Side-chain preferences of a nanobody against the UPF0145 protein CCNA_02462

A phenylalanine on a loop, just beyond a helix rich in aliphatic side chains, marked the site studied on the UPF0145 protein CCNA_02462 of Caulobacter vibrioides. Nanobody variants were compared at this site, each built on the best design so far. All structures and effects on binding were computational predictions, and none was measured.

Target sequence: MLITTTPFIEGRPVQEYKGAIYAQSILGANVVLDLLAAIRDFIGGHSKSYERVLARAREDAMKNLIKEAEKLGANAILAVDLDYNTVGPQGSMMMVSVSGTAVVL

Starting nanobody, numbered sequentially along the chain: QLQLVESGGGLVQAGGSLRLSCTASGSTNAMGWFRQGPGKEREFVAVIYVGGGLTYYVDSVKGRFTISRDNAKNTLYLQMNSLKSEDTAVYYCAAFTLRNGLRYDYWGKGTRVTVSS

This is the structural model for those sequences.
């Protein structure tokens, strides 16, 4: 599965548009607290835990997006966009939303 | 581009209080305060997750400082109580925004806090 944030790939025209696809991942308060704690080390330039938490969060959403694209018979996802939002009771959780356009190149 | 404008710094006696403010020009995922004392590196003070549900503080300010946010005004606050001479620093507002798998960090110009003994 080819995945890009661009709306097209030069030299590879879209053969078929399969449609918009979406996936989400929800992270609990304990993960959000780990992210806040990792900001403490940010100024030191060595907080790899911050990047690791974010990478894990988007990994699940991306896996689900790929599954949605495969269900549609796509071989690529264009215009991938990720967004992070506060959700849940007391605003203590994070939702990672991912979207894209499923296509055949 | 996100802009951050701090205010509320000044000269205060030890044991006194100050309230710092920071207004952001756009949306953020987390906001926080850092400080840089004379001859020191910038250090973390406190951070708040957007929505005000979760906070984290450096140990040296727990129980004395309170971070909060007014979402309607897009304004971050730091209430500083029981101030000590070691709290003397330039205090910086920071914002952390996550877009398309990338982290964007924004910094204000800082506001000076001087705690006299």
């Amino acid at each position: 599965m080819l995945i890009t944030t661009t709306p097209f790939i030069e030299g590879r025209p879209v053969q078929e548009y399969k449609g918009a696809i979406y996936a989400q991942s929800i992270l609990g308060a304990n993960v959000v607290l780990d992210l806040l704690a990792a900001i403490r080390d940010f100024i030191g330039g060595h907080s790899k835990s911050y990047e690791r938490v974010l990478a894990r969060a988007r990994e699940d959403a991306m896996k689900n997006l790929i599954k949605e694209a495969e269900k549609l018979g796509a071989n690529a996802i264009l215009a991938v966009d990720l967004d992070y939002n506060t959700v849940g009771p007391q605003g203590s959780m994070m939702m990672v939303s991912v979207s894209g356009t499923a296509v055949v190149l | 581009q996100l802009q951050l404008v701090e205010s509320g710094g000044g000269l205060v006696q030890a044991g006194g209080s100050l309230r710092l403010s920071c207004t952001a020009s756009g949306s953020t995922n987390a906001m926080g305060w850092f400080r840089q004392g004379p001859g020191k590196e910038r250090e973390f003070v406190a951070v708040i997750y957007v929505g005000g549900g979760l906070t984290y503080y450096v140990d040296s300010v727990k129980g004395r400082f309170t971070i909060s946010r007014d979402n309607a005004k897009n304004t971050l606050y730091l209430q500083m109580n029981s101030l000590k001479s070691e709290d003397t620093a330039v205090y910086y507002c920071a914002a952390f925004t996550l877009r398309n798998g990338l982290r964007y960090d924004y910094w204000g110009k800082g506001t000076r806090v001087t705690v006299s003994s």

The first step put methionine in place of binder Val47 and asparagine in place of binder Leu54, and predicted binding fell sharply. The valine had rested against target Leu36 and Ile39, and the leucine against target Ala29, Val32, Leu33 and Ser92. The variant could not be placed reliably. Either extra length or new polarity may have disturbed this largely nonpolar patch.

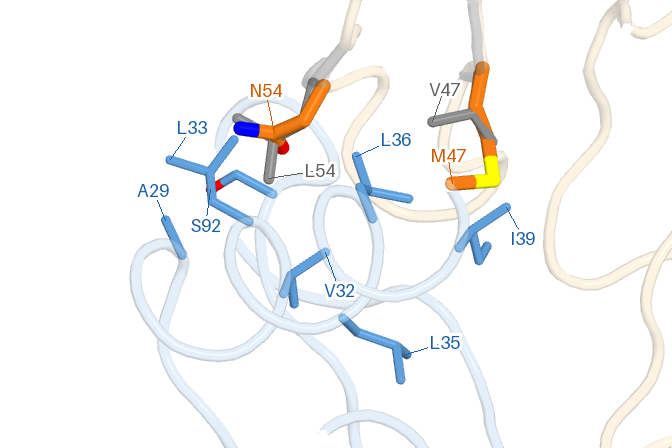
Met47 and Asn54 overlaid on the earlier pose near target Val32, Leu33, Leu36 and Ile39, with old side chains gray, new ones orange and target residues blue. Dashes in these pictures mark polar contacts in a single prediction; the discussion ignores those that don't recur across predictions.

With methionine in place of binder Tyr49, the modelled hold on the target loosened. The tyrosine had touched target Val32, Leu36, Thr86, Met93 and Met94, hydrogen bonding to Thr86 and the Met93 backbone. Methionine, which gave no dependable pose, offered neither ring nor hydroxyl.

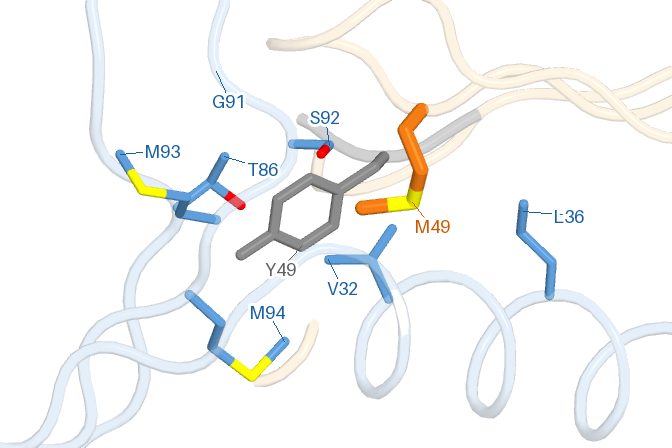
Methionine in place of Tyr49, near target Val32, Leu36, Thr86 and Met93.

Relative to the best design so far, glutamine in place of binder Tyr49 with serine in place of Leu98 made the predicted interaction much weaker. The leucine had lain against target Leu54 and Tyr84. Two packing side chains became polar at once, and with the pose uncertain, their effects could not be separated.

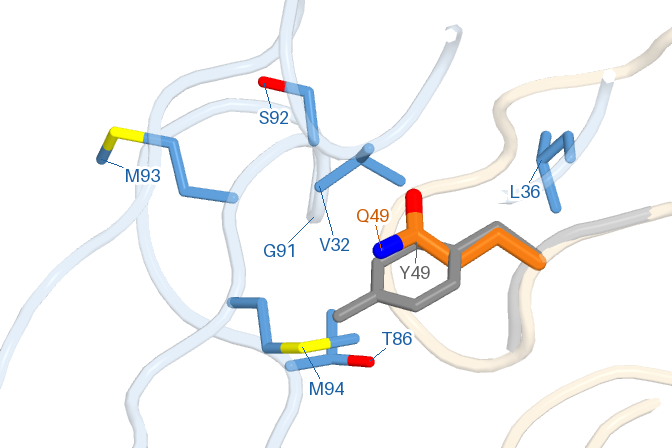
Glutamine in place of Tyr49, overlaid on the earlier pose near target Leu36, Thr86 and Met93.

Of the starting design and a variant with histidine in place of binder Leu98, the better predicted binder was the starting design, by far. No clear pose emerged, but a polar imidazole probably suited target Leu54 and Tyr84 less well than leucine had.

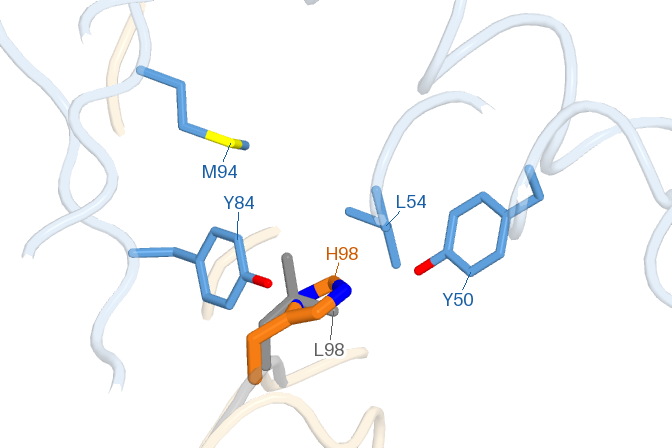
Histidine in place of Leu98, overlaid on the earlier pose near target Leu54 and Tyr84.

Upon introduction of isoleucine in place of binder Phe96, the complex was predicted to form much less readily. The phenyl ring had met target Ile39 and Phe42. A shorter, branched side chain may have failed to span them, although its position remained unresolved.

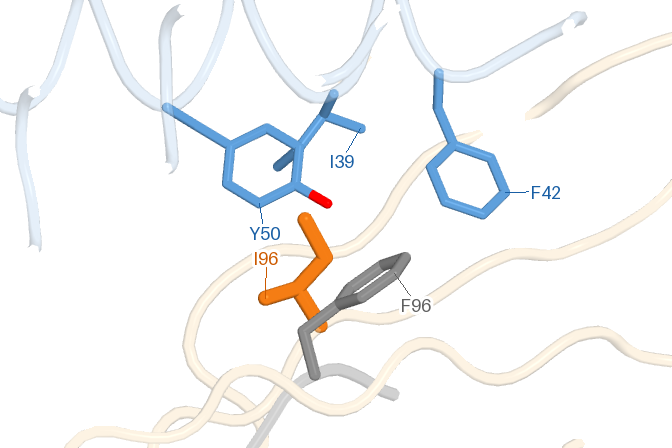
Isoleucine in place of Phe96, near target Ile39, Phe42 and Tyr50.

For valine in place of binder Tyr49 with leucine in place of Phe96, the computed call was that binding went down. The rings that had met target Leu36 and Phe42, respectively, were gone, and no trustworthy pose remained. The loss was milder than with Ile96 alone, hinting that leucine was the more tolerable replacement, though it was not tested separately.

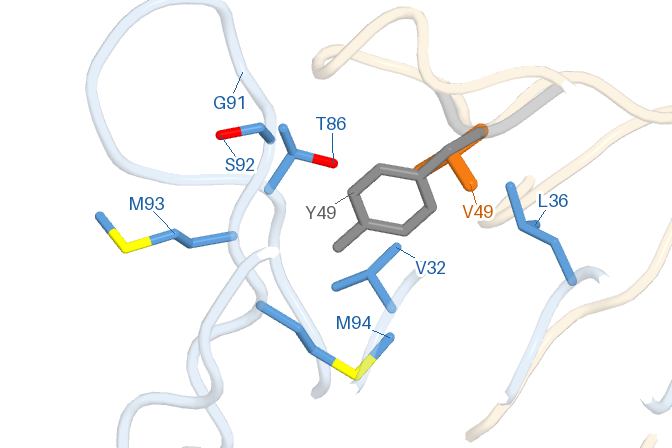
Valine in place of Tyr49, overlaid on the earlier pose near target Val32, Leu36 and Thr86.

With serine in place of binder Val47 and leucine in place of Val50, the predicted hold loosened. Serine offered little to target Leu36 and Ile39, while leucine could in principle have kept the backbone hydrogen bond from Val50 to target Thr86. The modelled complex was too uncertain to assign the loss to either edit.

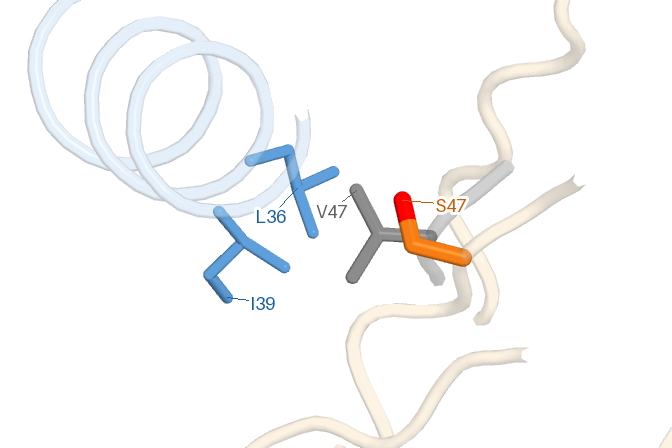
Serine in place of Val47, near target Leu36 and Ile39.

Relative to the starting design, still the best so far, phenylalanine in place of binder Arg103 made the predicted interaction stronger. Arginine had leaned on target Phe42 and Tyr50 and formed a salt bridge with Glu51. The ring kept both aromatic neighbours and also reached target Ile39 and Leu54. Wider nonpolar packing apparently outweighed losing both the salt bridge and the contact of binder Phe34 with Ile39. The edit was carried forward.

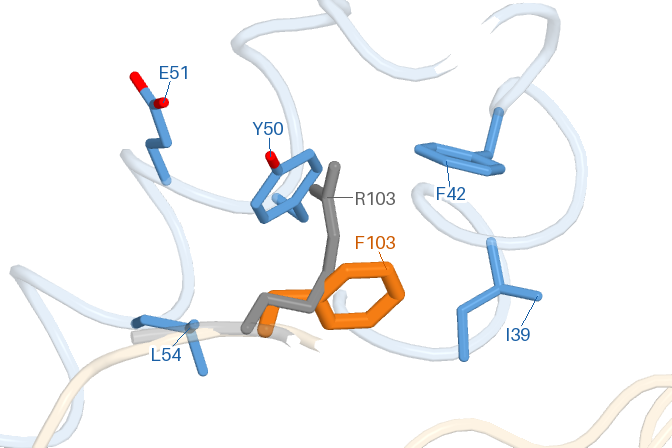
Phenylalanine in place of Arg103, near target Ile39, Phe42, Tyr50, Glu51 and Leu54.

Between the Phe103 design and its variant with tyrosine in place of binder Gly51, the prediction strongly favored the former. Glycine had only grazed target Thr86, Gln90 and Gly91. The variant had no reliable placement, perhaps because there was no room for a ring.

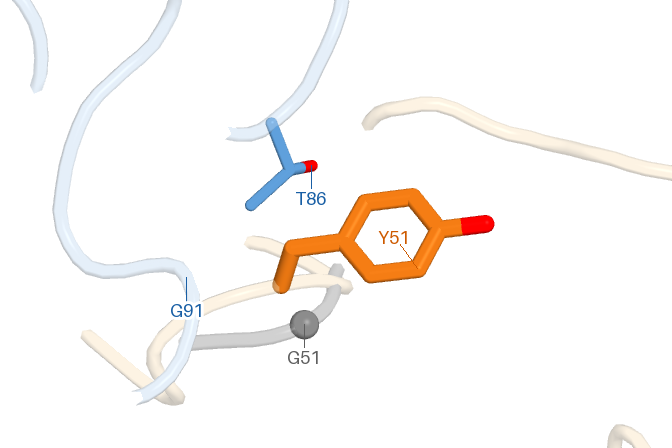
Tyrosine in place of Gly51, near target Thr86 and Gly91.

Upon a step with glutamine in place of binder Tyr49, this time alone, the complex was expected to form far less readily. Its geometry was uncertain, but a flexible amide seemed unable to reproduce the tyrosine's combination of packing and hydrogen bonds to target Thr86 and Met93.

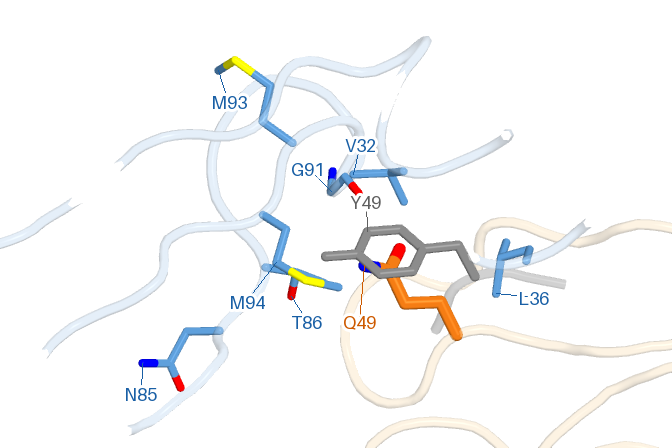
Glutamine in place of Tyr49, near target Val32, Leu36, Thr86 and Met93.

The call for glutamine in place of binder Gly52 was a steep drop in predicted binding. Glycine had brushed target Gln90 and Gly91, and the variant yielded no convincing pose. Such light contacts did not explain the loss, though the binder loop may have needed glycine's backbone freedom.

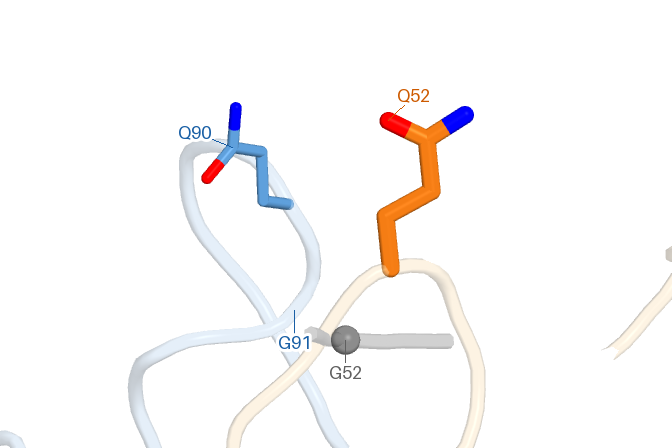
Glutamine in place of Gly52, near target Gln90 and Gly91.

With threonine in place of binder Gly53 and arginine in place of Thr97, the modelled hold tightened. Thr53 skimmed target Gly91 as well as Gln90, which glycine had already brushed, while position 97 had no consistent target contact before or after. Binder Arg99, however, gained a salbridge-forming contact with target Asp81, suggesting an indirect effect on its loop. Neither edit could be credited alone, and both were kept.

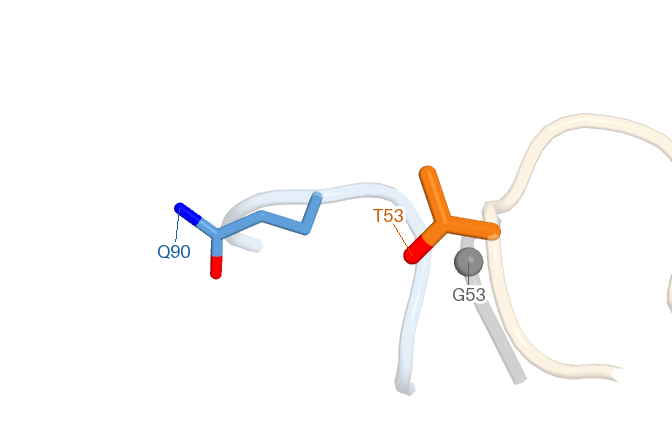
Threonine in place of Gly53, near target Gln90.

Relative to this new best design, leucine in place of binder Asp105 made the computed interaction weaker. Both side chains lay against target Phe42, and binder Tyr49 even regained a contact with target Met94, so the contacts did not account for the decline.

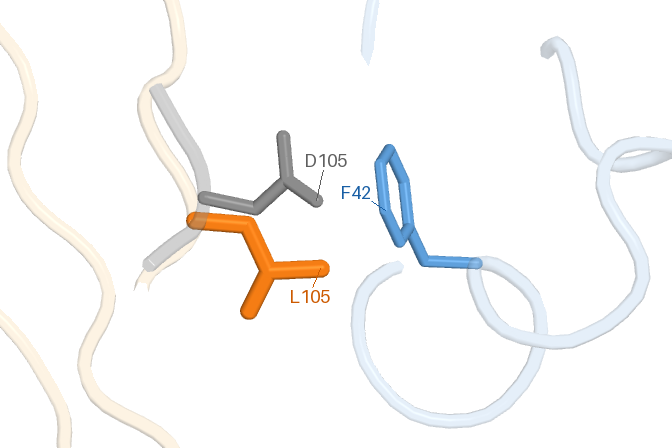
Leucine in place of Asp105, near target Phe42.

Of the best design so far and a variant with isoleucine in place of binder Gly51, the former was much the better predicted binder. The variant's pose was unresolved. As with tyrosine, bulk was probably unwelcome where glycine had lightly touched target Thr86 and Gly91.

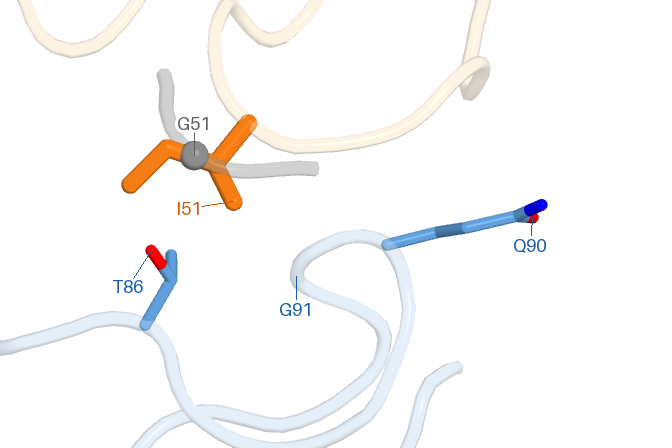
Isoleucine in place of Gly51, near target Thr86, Gln90 and Gly91.

Upon introduction of threonine in place of binder Gly101, the complex was predicted to form more readily. Glycine had made only glancing contact with target Leu54, Arg58, Leu82 and Tyr84, whereas threonine settled against Arg58. Binder Asn100 gained a backbone hydrogen bond to target Tyr84, and binder Tyr49 again reached target Met94. Threonine may have steadied the loop while adding surface, and it was retained.

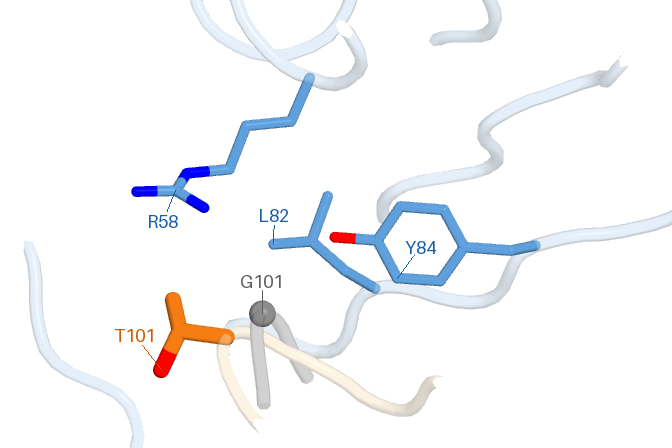
Threonine in place of Gly101, near target Arg58, Leu82 and Tyr84.

For glutamine in place of binder Gly51, the computed call was that binding went far down. Glutamine pressed on target Thr86, which glycine had scarcely met, and binder Tyr49 lost its hydrogen bond to that residue. A contact gained between binder Trp107 and target Phe42 did not compensate. Aromatic, aliphatic and polar replacements had all fared badly here, pointing to a constraint of space or backbone shape.

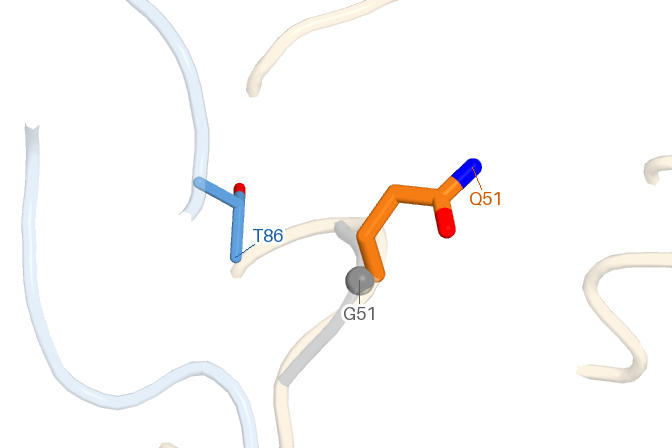
Glutamine in place of Gly51, near target Thr86.

The best design overall carried Thr53, Arg97, Thr101 and Phe103. Its interface was modelled with confidence, and its predicted binding was far better than that of the start.

Final nanobody: QLQLVESGGGLVQAGGSLRLSCTASGSTNAMGWFRQGPGKEREFVAVIYVGGTLTYYVDSVKGRFTISRDNAKNTLYLQMNSLKSEDTAVYYCAAFRLRNTLFYDYWGKGTRVTVSS

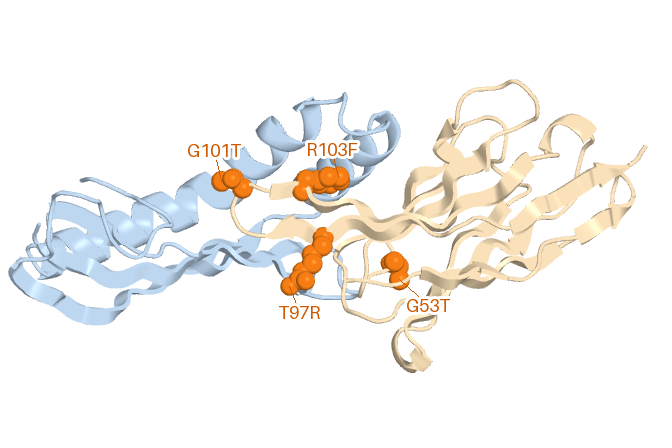
The final complex, with the target pale blue, the binder pale orange and the side chains that differ from the start as orange spheres.

Taken together, the predictions favored nonpolar cover for the target's helices and Phe42: aromatic rings at binder positions 96 and 103, leucine at 98 and, on the evidence of paired edits only, Val47 and Leu54. They favored tyrosine at binder position 49, bridging helix and strand with ring and hydroxyl, and threonine at 101 against target Arg58. Along the target strand from Asp81 to Thr86, the preferred design made polar contacts through binder Asn29, Val50, Arg99 and Asn100, with the Arg99 salt bridge appearing when Thr53 and Arg97 were introduced together. The predictions argued against replacing binder Gly51 or Gly52 with larger residues, removing the rings at 49 or 96, placing polar side chains at the aliphatic packing positions, and putting leucine in place of Asp105.